User: One thing stands out at this site on LolB, a bacterial outer-membrane lipoprotein: an arginine on a strand, facing the third loop of a nanobody. I want to learn what makes a nanobody better against it.
Target, LolB: MKHAPVILVCLMLMLQGCATQPDRAPTEPGRSAEAISNWILTGKLGVTRGKRRDFVAINRWNQEGNRYDIQLSSTLFGLGAARLSGSHDRVILEQGDERYVANNPEALIEDALGLALPLQALQWWVRGLPAPEQPAIRIRTSDDGQARLFTQHGWQVKLSRFQRHHGFELPGRIDLQRENLHIRLVITSWHLN
Starting nanobody: EVQLQASGGGFVQPGGSLRLSCAASGYTSGIYAMGWFRQAPGKEREFVSAINLRLPNKTYYADSVKGRFTISRDNSKNTVYLQMNSLRAEDTATYYCAPSTFTLNPYNEESYDYWGQGTQVTVSS

Predicted complex (target, then binder):
Amino acid sequence: MKHAPVILVCLMLMLQGCATQPDRAPTEPGRSAEAISNWILTGKLGVTRGKRRDFVAINRWNQEGNRYDIQLSSTLFGLGAARLSGSHDRVILEQGDERYVANNPEALIEDALGLALPLQALQWWVRGLPAPEQPAIRIRTSDDGQARLFTQHGWQVKLSRFQRHHGFELPGRIDLQRENLHIRLVITSWHLN
Amino acid sequence: EVQLQASGGGFVQPGGSLRLSCAASGYTSGIYAMGWFRQAPGKEREFVSAINLRLPNKTYYADSVKGRFTISRDNSKNTVYLQMNSLRAEDTATYYCAPSTFTLNPYNEESYDYWGQGTQVTVSS
């Protein structure tokens, strides 16, 4: 019984989609990745600079429009628990008993953690999209068709391990490279609202 | 290139105080934190304290020194201080300072780039 409904749905789709028909209707309205404006993800952030590596758990990244609430923790000694919340022009970092307020999220993250995390663009990249305010360049697909690569905002971006979530193809891994800095986000779960 | 010099160690009786200094010279623009570690004979190096150089009042302490040690900085001299009060025999160690260009884990010695010569602190009757 568990597989019969799934098989029937897949079979119905297979009956209609045996060919790659270019003019078939797109997925359900509001299911394009650009329409995803509310979501929760969990994952792991790996940061490598030269020979140094560190890891941070993303226990919860709640996004509601341009507002975010990100809960981070170290998996070893170190950061402990931290919470980053705000929008594109206001951010609060809470860590232990300390609270920092700024109007530039990327600058606060860099000053607090030494991490040049491109948070504004990353909100788009996690959805499999280039960020809107600067054109992506060197857009290409890997030979096996399973990764998308481009350069944007000075970062070499690789989106890979795409999986279907509620009708959307979303990347399970984002790799960012700039000079000797490499950031890997591995997304372990999505909840779309 | 940044160079660090730790100083201010010495002999002190239990309950006494010392202030250690870590002076930086050279290019400091890529440094986000400075940390103090200590190593007693026969023991592994352990974290003592660290300070973020980019945000005000963002400091880190080992549980064993909280309330007794205070880390601070003087930006005009590129110097970080470790004020050590209520010293105990178990605080006897060589104290080292080191810079970090990466502060995700300020407690881990692997987050720090260079280790200069240390300064000896001896707490004894």
What holds the two together, and how far can I trust the picture?

Model: These structures and rankings are all computed by a prediction model; no experiment has checked them. Numbering simply counts along each chain, not by an antibody scheme. The arginine is the target's R52, and the binder's D113, in CDR3, forms a salt bridge with it. Nearby, L104 of CDR3 lies against the target's V47, D54, V56 and L113. From CDR2, L55 sits against the target's Y100, L108, D111 and A112, N52 hydrogen-bonds to the backbone of D111 and A112, and K58 reaches the target's Q95 and E98.

User: Take CDR3 first. What happens with T103N + Y107G?

Model: This candidate is predicted to bind more tightly than the start, so both mutations carry forward into the reference. T103's side chain hydrogen-bonds to the backbone of the target's A112, L113 and G114; N103 keeps only the A112 bond, while its own backbone stays paired with L113. Y107 touches the target's G78, and G107 has only a marginal contact with F77. Elsewhere, the binder's N105 gains a hydrogen bond to the target's S74, while K58 loses its salt bridge with E98. The contacts shift in both directions, so they don't say which mutation helps.

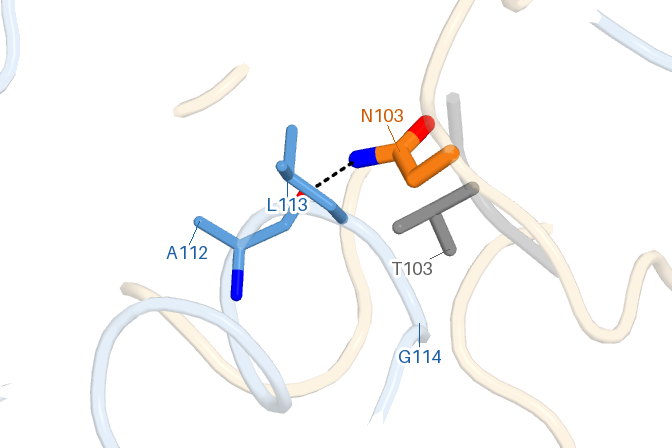
T103N beside the target's A112, L113 and G114, with the old side chain gray, the new one orange and the target's residues blue. Throughout, dashed lines are the polar contacts of just the one model drawn; a bond that most other predictions lack is treated as absent in the text.

User: Now T101->E, close to the target's R49. Does a negative charge suit that spot?

Model: Yes, the candidate ranks higher, and E101 joins the reference. T101 hydrogen-bonds to R49 through both backbone and side chain. E101 gives those up for salt bridges with the target's R49 and R52. Because this mutation is tested alone, the gain is its own, and the likely reason is opposite charge: an acid facing two basic residues.

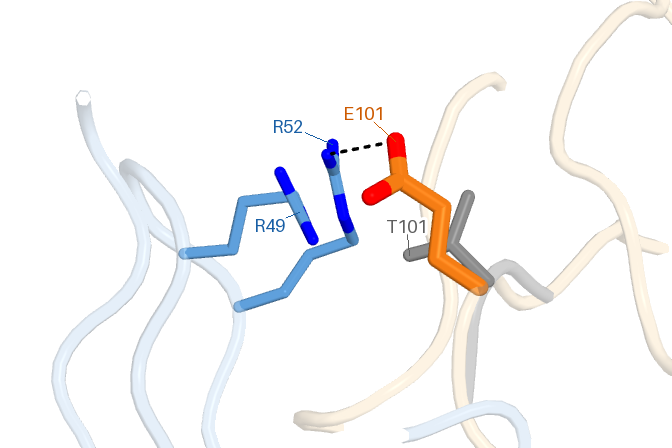
T101E beside the target's R49 and R52.

User: What about L104N + Y112L? One trades a greasy side chain for a polar one, and the other removes an aromatic ring.

Model: The modelled interaction gets far weaker, and the reference stays put. L104 sits among the target's V47, D54, F55, V56, L113 and L115. N104 leaves that group for a hydrogen bond to the backbone of T75, and the whole pose shifts, costing N103 its bonds to A112 and L113. Y112 has only a slight contact with R52, and L112 has no steady one. A polar side chain probably fits poorly where leucine meets a largely hydrophobic surface, though the two mutations aren't separated.

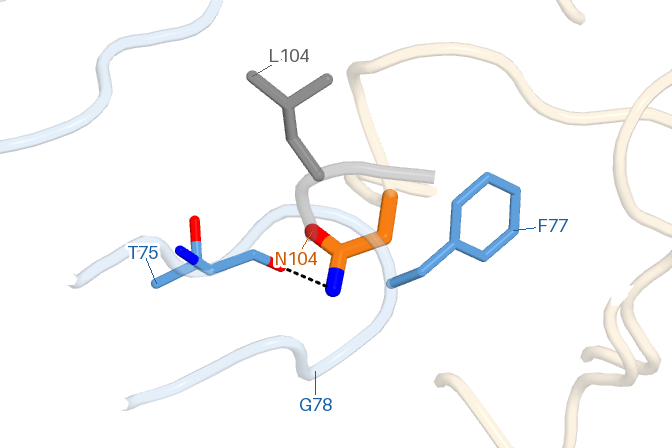
L104N with the old binder laid onto the new pose, near the target's T75, F77 and G78.

User: And N103D + Y112P? N103->D is a small change in shape but adds a charge.

Model: It is predicted to bind far more weakly, so neither mutation is kept. In the reference, N103 hydrogen-bonds to the backbone of the target's A112 and pairs, backbone to backbone, with L113. The model can't place this candidate dependably, so its new contacts can't be read. The added negative charge may be unwelcome near the target's acidic D111, but Y112P could equally be responsible.

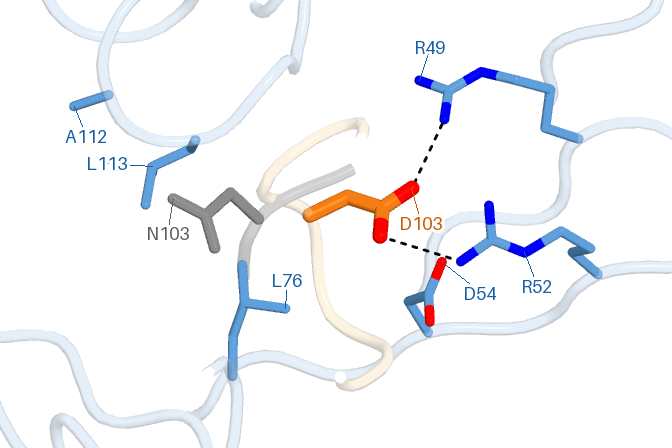
N103D near the target's R49, R52, D54, L76, A112 and L113.

User: Over in CDR2, how does N52->H do on its own?

Model: It ranks far lower, and N52 stays. Surprisingly, H52 keeps the hydrogen bonds to the backbone of D111 and A112 and even adds contact with A112. What goes is next door: the binder's L55 loses its contacts with the target's L108 and D111. Histidine's bulkier ring may crowd that leucine out of place.

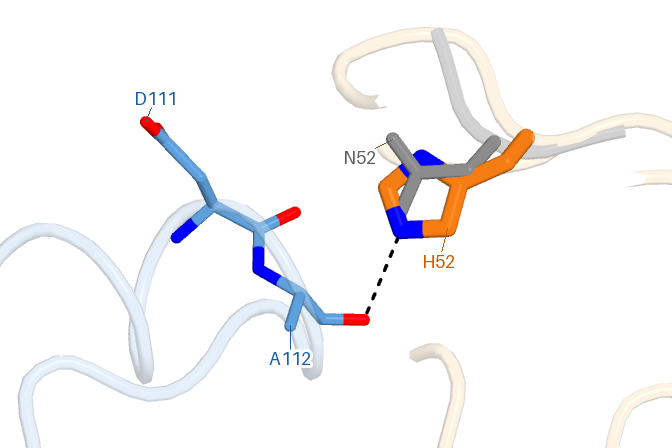
N52H beside the target's D111 and A112.

User: Back in CDR3, what does F102L + S111V do?

Model: The pair is predicted to boost binding, and both mutations enter the reference. F102 touches the target's V47, R49 and R52, while L102 keeps only V47. Both S111 and V111 rest against D54. K58 gains a backbone hydrogen bond to Y100, but the binder's E110 loses its backbone pairing with the target's R53. These contacts don't clearly explain the improvement, and the pair leaves open which mutation brings it.

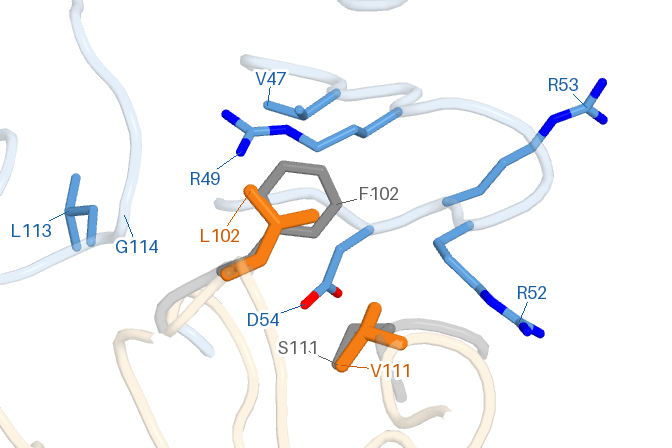
F102L and S111V near the target's V47, R49, R52, R53, D54, L113 and G114.

User: With V111 in the reference, what if it is trimmed to alanine, V111->A?

Model: Predicted binding diminishes, a plain loss rather than a large one, so valine stays. A111 still meets the target's D54, and the binder's Y60 even picks up contact with L79. Nothing in the contacts explains the drop.

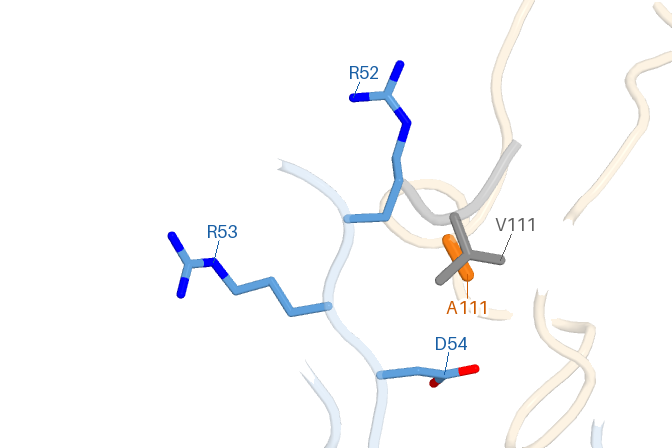
V111A near the target's R52, R53 and D54.

User: Next is K58E + L104A, which reverses a charge and shortens a leucine.

Model: This candidate is far weaker in the predictions, and the reference is unchanged. K58 hydrogen-bonds to the target's Q95 and, through its backbone, to Y100; L104 lies against V47, V56 and L113. No trustworthy pose comes back, so the replacement contacts are unknown. Glutamate would put a negative charge near the target's E98, and alanine would fill less of the hydrophobic site; either could contribute.

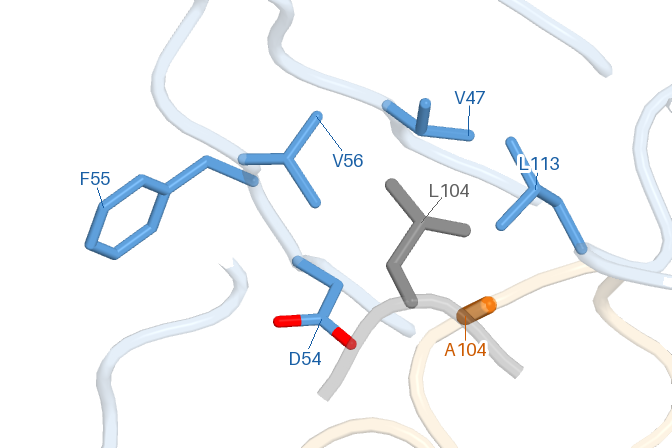
L104A laid onto the earlier design's pose, near the target's V47, D54, F55, V56 and L113.

User: How about L55S + L104R, with both leucines replaced by polar side chains?

Model: The modelled interaction weakens greatly, and both leucines remain. L55 covers the target's Y100, L108, D111 and A112, while L104 fills its place against V47, V56 and L113. The complex isn't placed with confidence. Losing hydrophobic side chains at two such contacts is a reasonable explanation, but their shares can't be told apart.

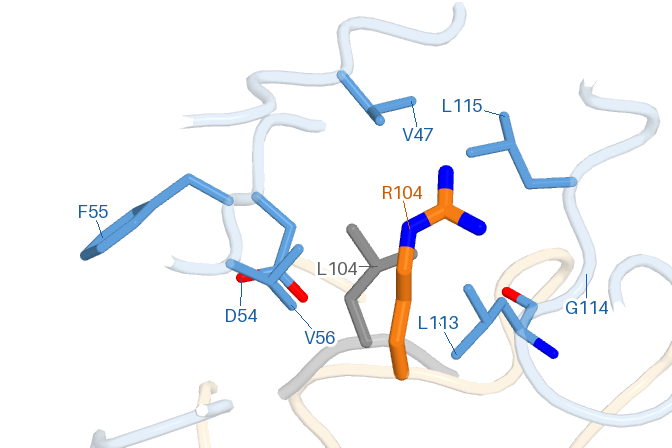
L104R laid onto the earlier design's pose, near the target's V47, D54, F55, V56, L113, G114 and L115.

User: Then L102G + N108Y, one side chain removed and another enlarged?

Model: It falls far below the reference, which keeps L102 and N108. L102 touches the target's V47. N108 hydrogen-bonds to D54 and to the backbone of R53, and also meets L76. The candidate's own contacts can't be read reliably. Tyrosine is much larger than asparagine and may not fit among those bonds, but losing the leucine side chain could matter as well.

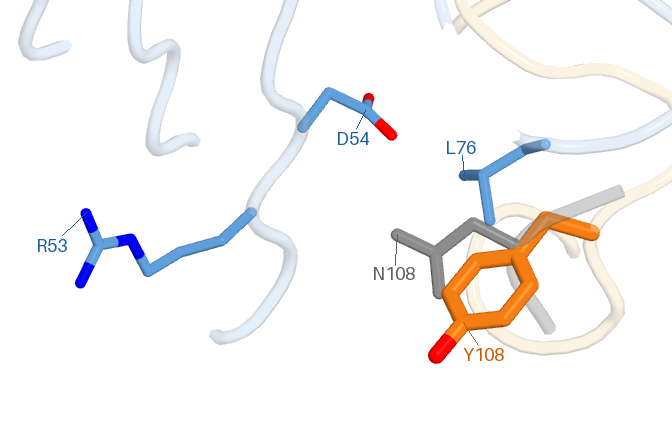
N108Y beside the target's R53, D54 and L76.

User: Back to position 111. Does a slightly larger side chain, V111->I, suit it?

Model: The candidate ranks lower, again by a plain margin, and V111 is retained. I111 still touches the target's D54. Around it, the binder's F47 swaps L79 for F77, L104 gains L115, and N105 loses contact with S74. Both a smaller and a larger side chain now rank below valine, so size may matter here, though the contacts don't prove it.

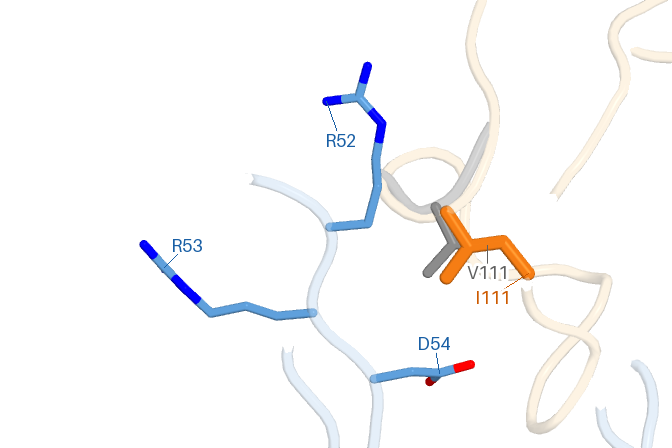
V111I near the target's R52, R53 and D54.

User: What about L55K + Y112L, with a positive charge near the target's D111?

Model: Despite that acid, it is predicted to bind far more weakly, and nothing carries over. L55 also rests on the target's Y100, L108 and A112, where a charged lysine probably suits the surface less well. The pose is too uncertain to show where K55 goes, and Y112L may share the blame.

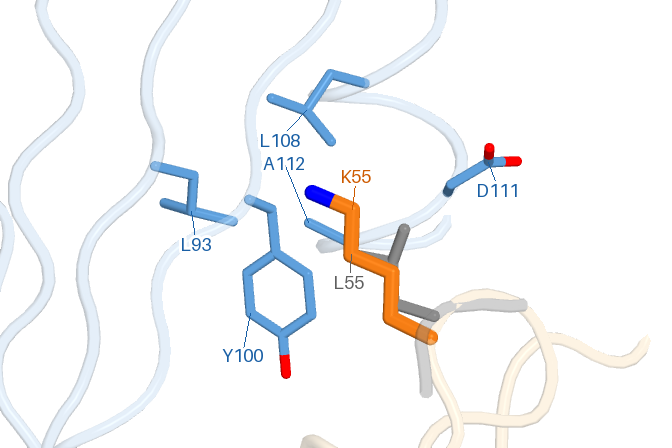
L55K laid onto the earlier design's pose, near the target's L93, Y100, L108, D111 and A112.

User: Would a gentler change do, as in L55V + L102Y?

Model: No, it also ranks far lower, and both leucines stay. Valine is hydrophobic but shorter than leucine, so it may not fill the space against the target's Y100, L108, D111 and A112. Tyrosine replaces a side chain that meets V47. With no reliable pose, the loss can't be assigned to either one.

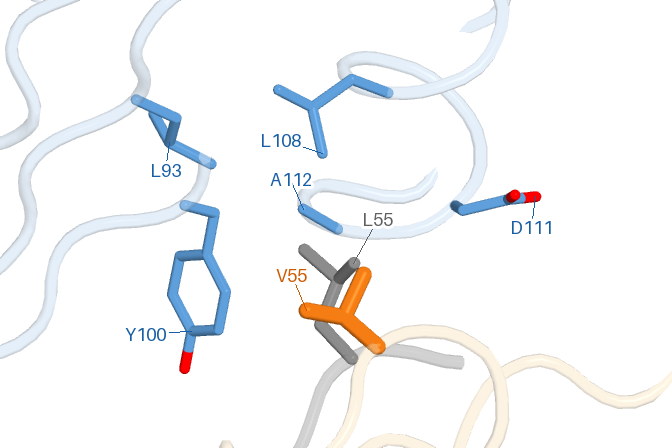
L55V near the target's L93, Y100, L108, D111 and A112.

User: And V111->L?

Model: Predicted binding is plainly weaker, so the reference holds. L111 keeps the contact with the target's D54, and the binder's R54 even gains a salt bridge with D111. The contacts offer no reason for the loss, though leucine, like isoleucine, is larger than valine.

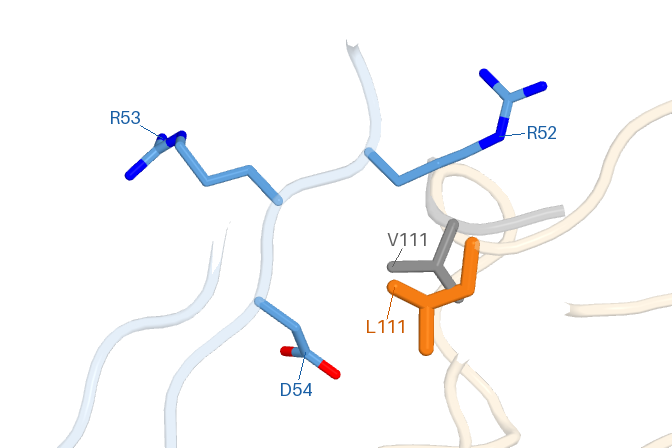
V111L near the target's R52, R53 and D54.

User: How does P56Y + L102M fare?

Model: It is far weaker in the predictions, and P56 and L102 remain. Y56 still touches the target's Y100 but loses P56's backbone hydrogen bond to it. M102 keeps V47 and adds R52. K58 changes partners, giving up Q95 and Y100 for a salt bridge with E98. The bulkier tyrosine may disturb this stretch of CDR2, but the methionine isn't ruled out.

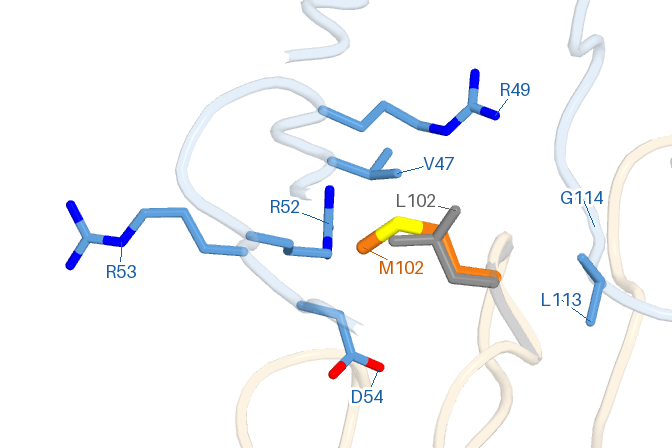
L102M near the target's V47, R49, R52, R53, D54, L113 and G114.

User: Now reverse the charge at 101, with E101K + E110I.

Model: The modelled interaction becomes far weaker, and both glutamates stay. E101 has a salt bridge with the target's R49, whereas the binder's E110 makes only slight contact with R52. The pose can't be trusted, but lysine facing R49 would set like charges against each other, a likely part of the loss. E110I may add to it.

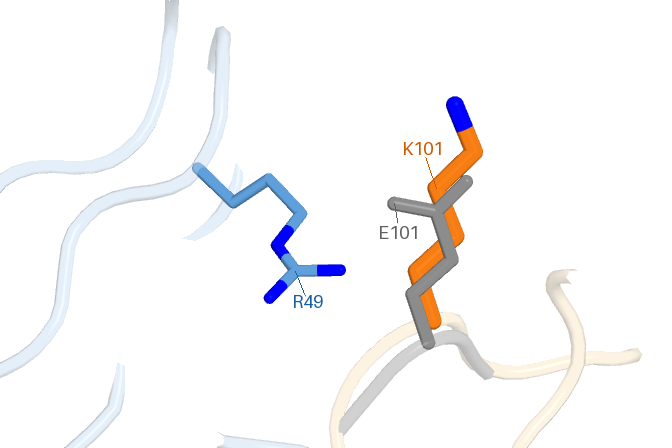
E101K laid onto the earlier design's pose, beside the target's R49.

User: What about P56Q + L104P?

Model: This one also ranks far lower, and neither mutation is adopted. P56 touches the target's Y100 and hydrogen-bonds to it through its backbone; L104 sits against V47, V56 and L113. The model settles on no dependable arrangement. Proline has a smaller, more rigid side chain than leucine and may not fill that site, but P56Q is an equally open explanation.

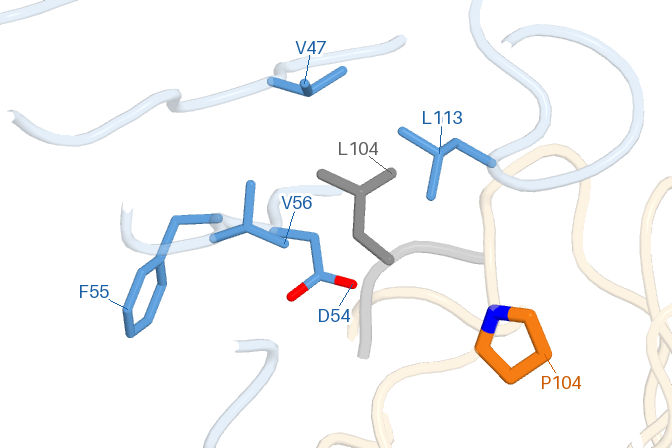
L104P laid onto the earlier design's pose, near the target's V47, D54, F55, V56 and L113.

User: So which design comes out on top, and what does this target want from a binder?

Model: The best design carries T101E, F102L, T103N, Y107G and S111V, and is predicted to bind far more tightly than the start.
Best design: EVQLQASGGGFVQPGGSLRLSCAASGYTSGIYAMGWFRQAPGKEREFVSAINLRLPNKTYYADSVKGRFTISRDNSKNTVYLQMNSLRAEDTATYYCAPSELNLNPGNEEVYDYWGQGTQVTVSS

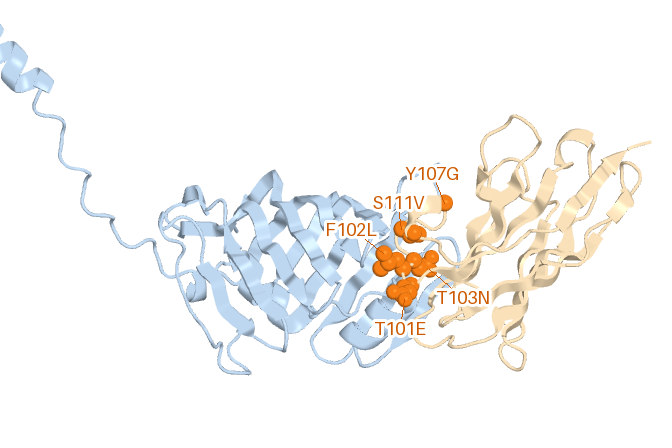
The whole final complex, with the target pale blue, the binder pale orange and the side chains that differ from the start shown as orange spheres.

The predictions favor an acid at binder position 101, facing the target's R49; T101E is the clearest single gain, and lysine there, tested alongside E110I, does badly. D113, which keeps its salt bridge with the target's R52, is worth preserving, though it is never varied.

They also favor leucine at 55 and 104, against the hydrophobic parts of the site. Serine, lysine and valine at 55, and asparagine, alanine, arginine and proline at 104, all appear in much weaker candidates, but always with a second mutation, so the case is strong rather than settled.

Asparagine is the better choice at 52, where histidine alone costs a great deal even with its hydrogen bonds intact. It also looks right at 103 and 108, though the evidence there comes from paired mutations. At 111, valine beats alanine, isoleucine and leucine in single tests, so side-chain size seems to matter.

Leucine at 102, proline at 56, lysine at 58 and tyrosine at 112 are sensible to keep, with less certainty, since every change to them from the reference came in a pair. What to avoid, on these predictions, is positive charge facing R49, polar or shortened side chains in place of the two key leucines, and trusting a preserved hydrogen bond to guarantee a good fit.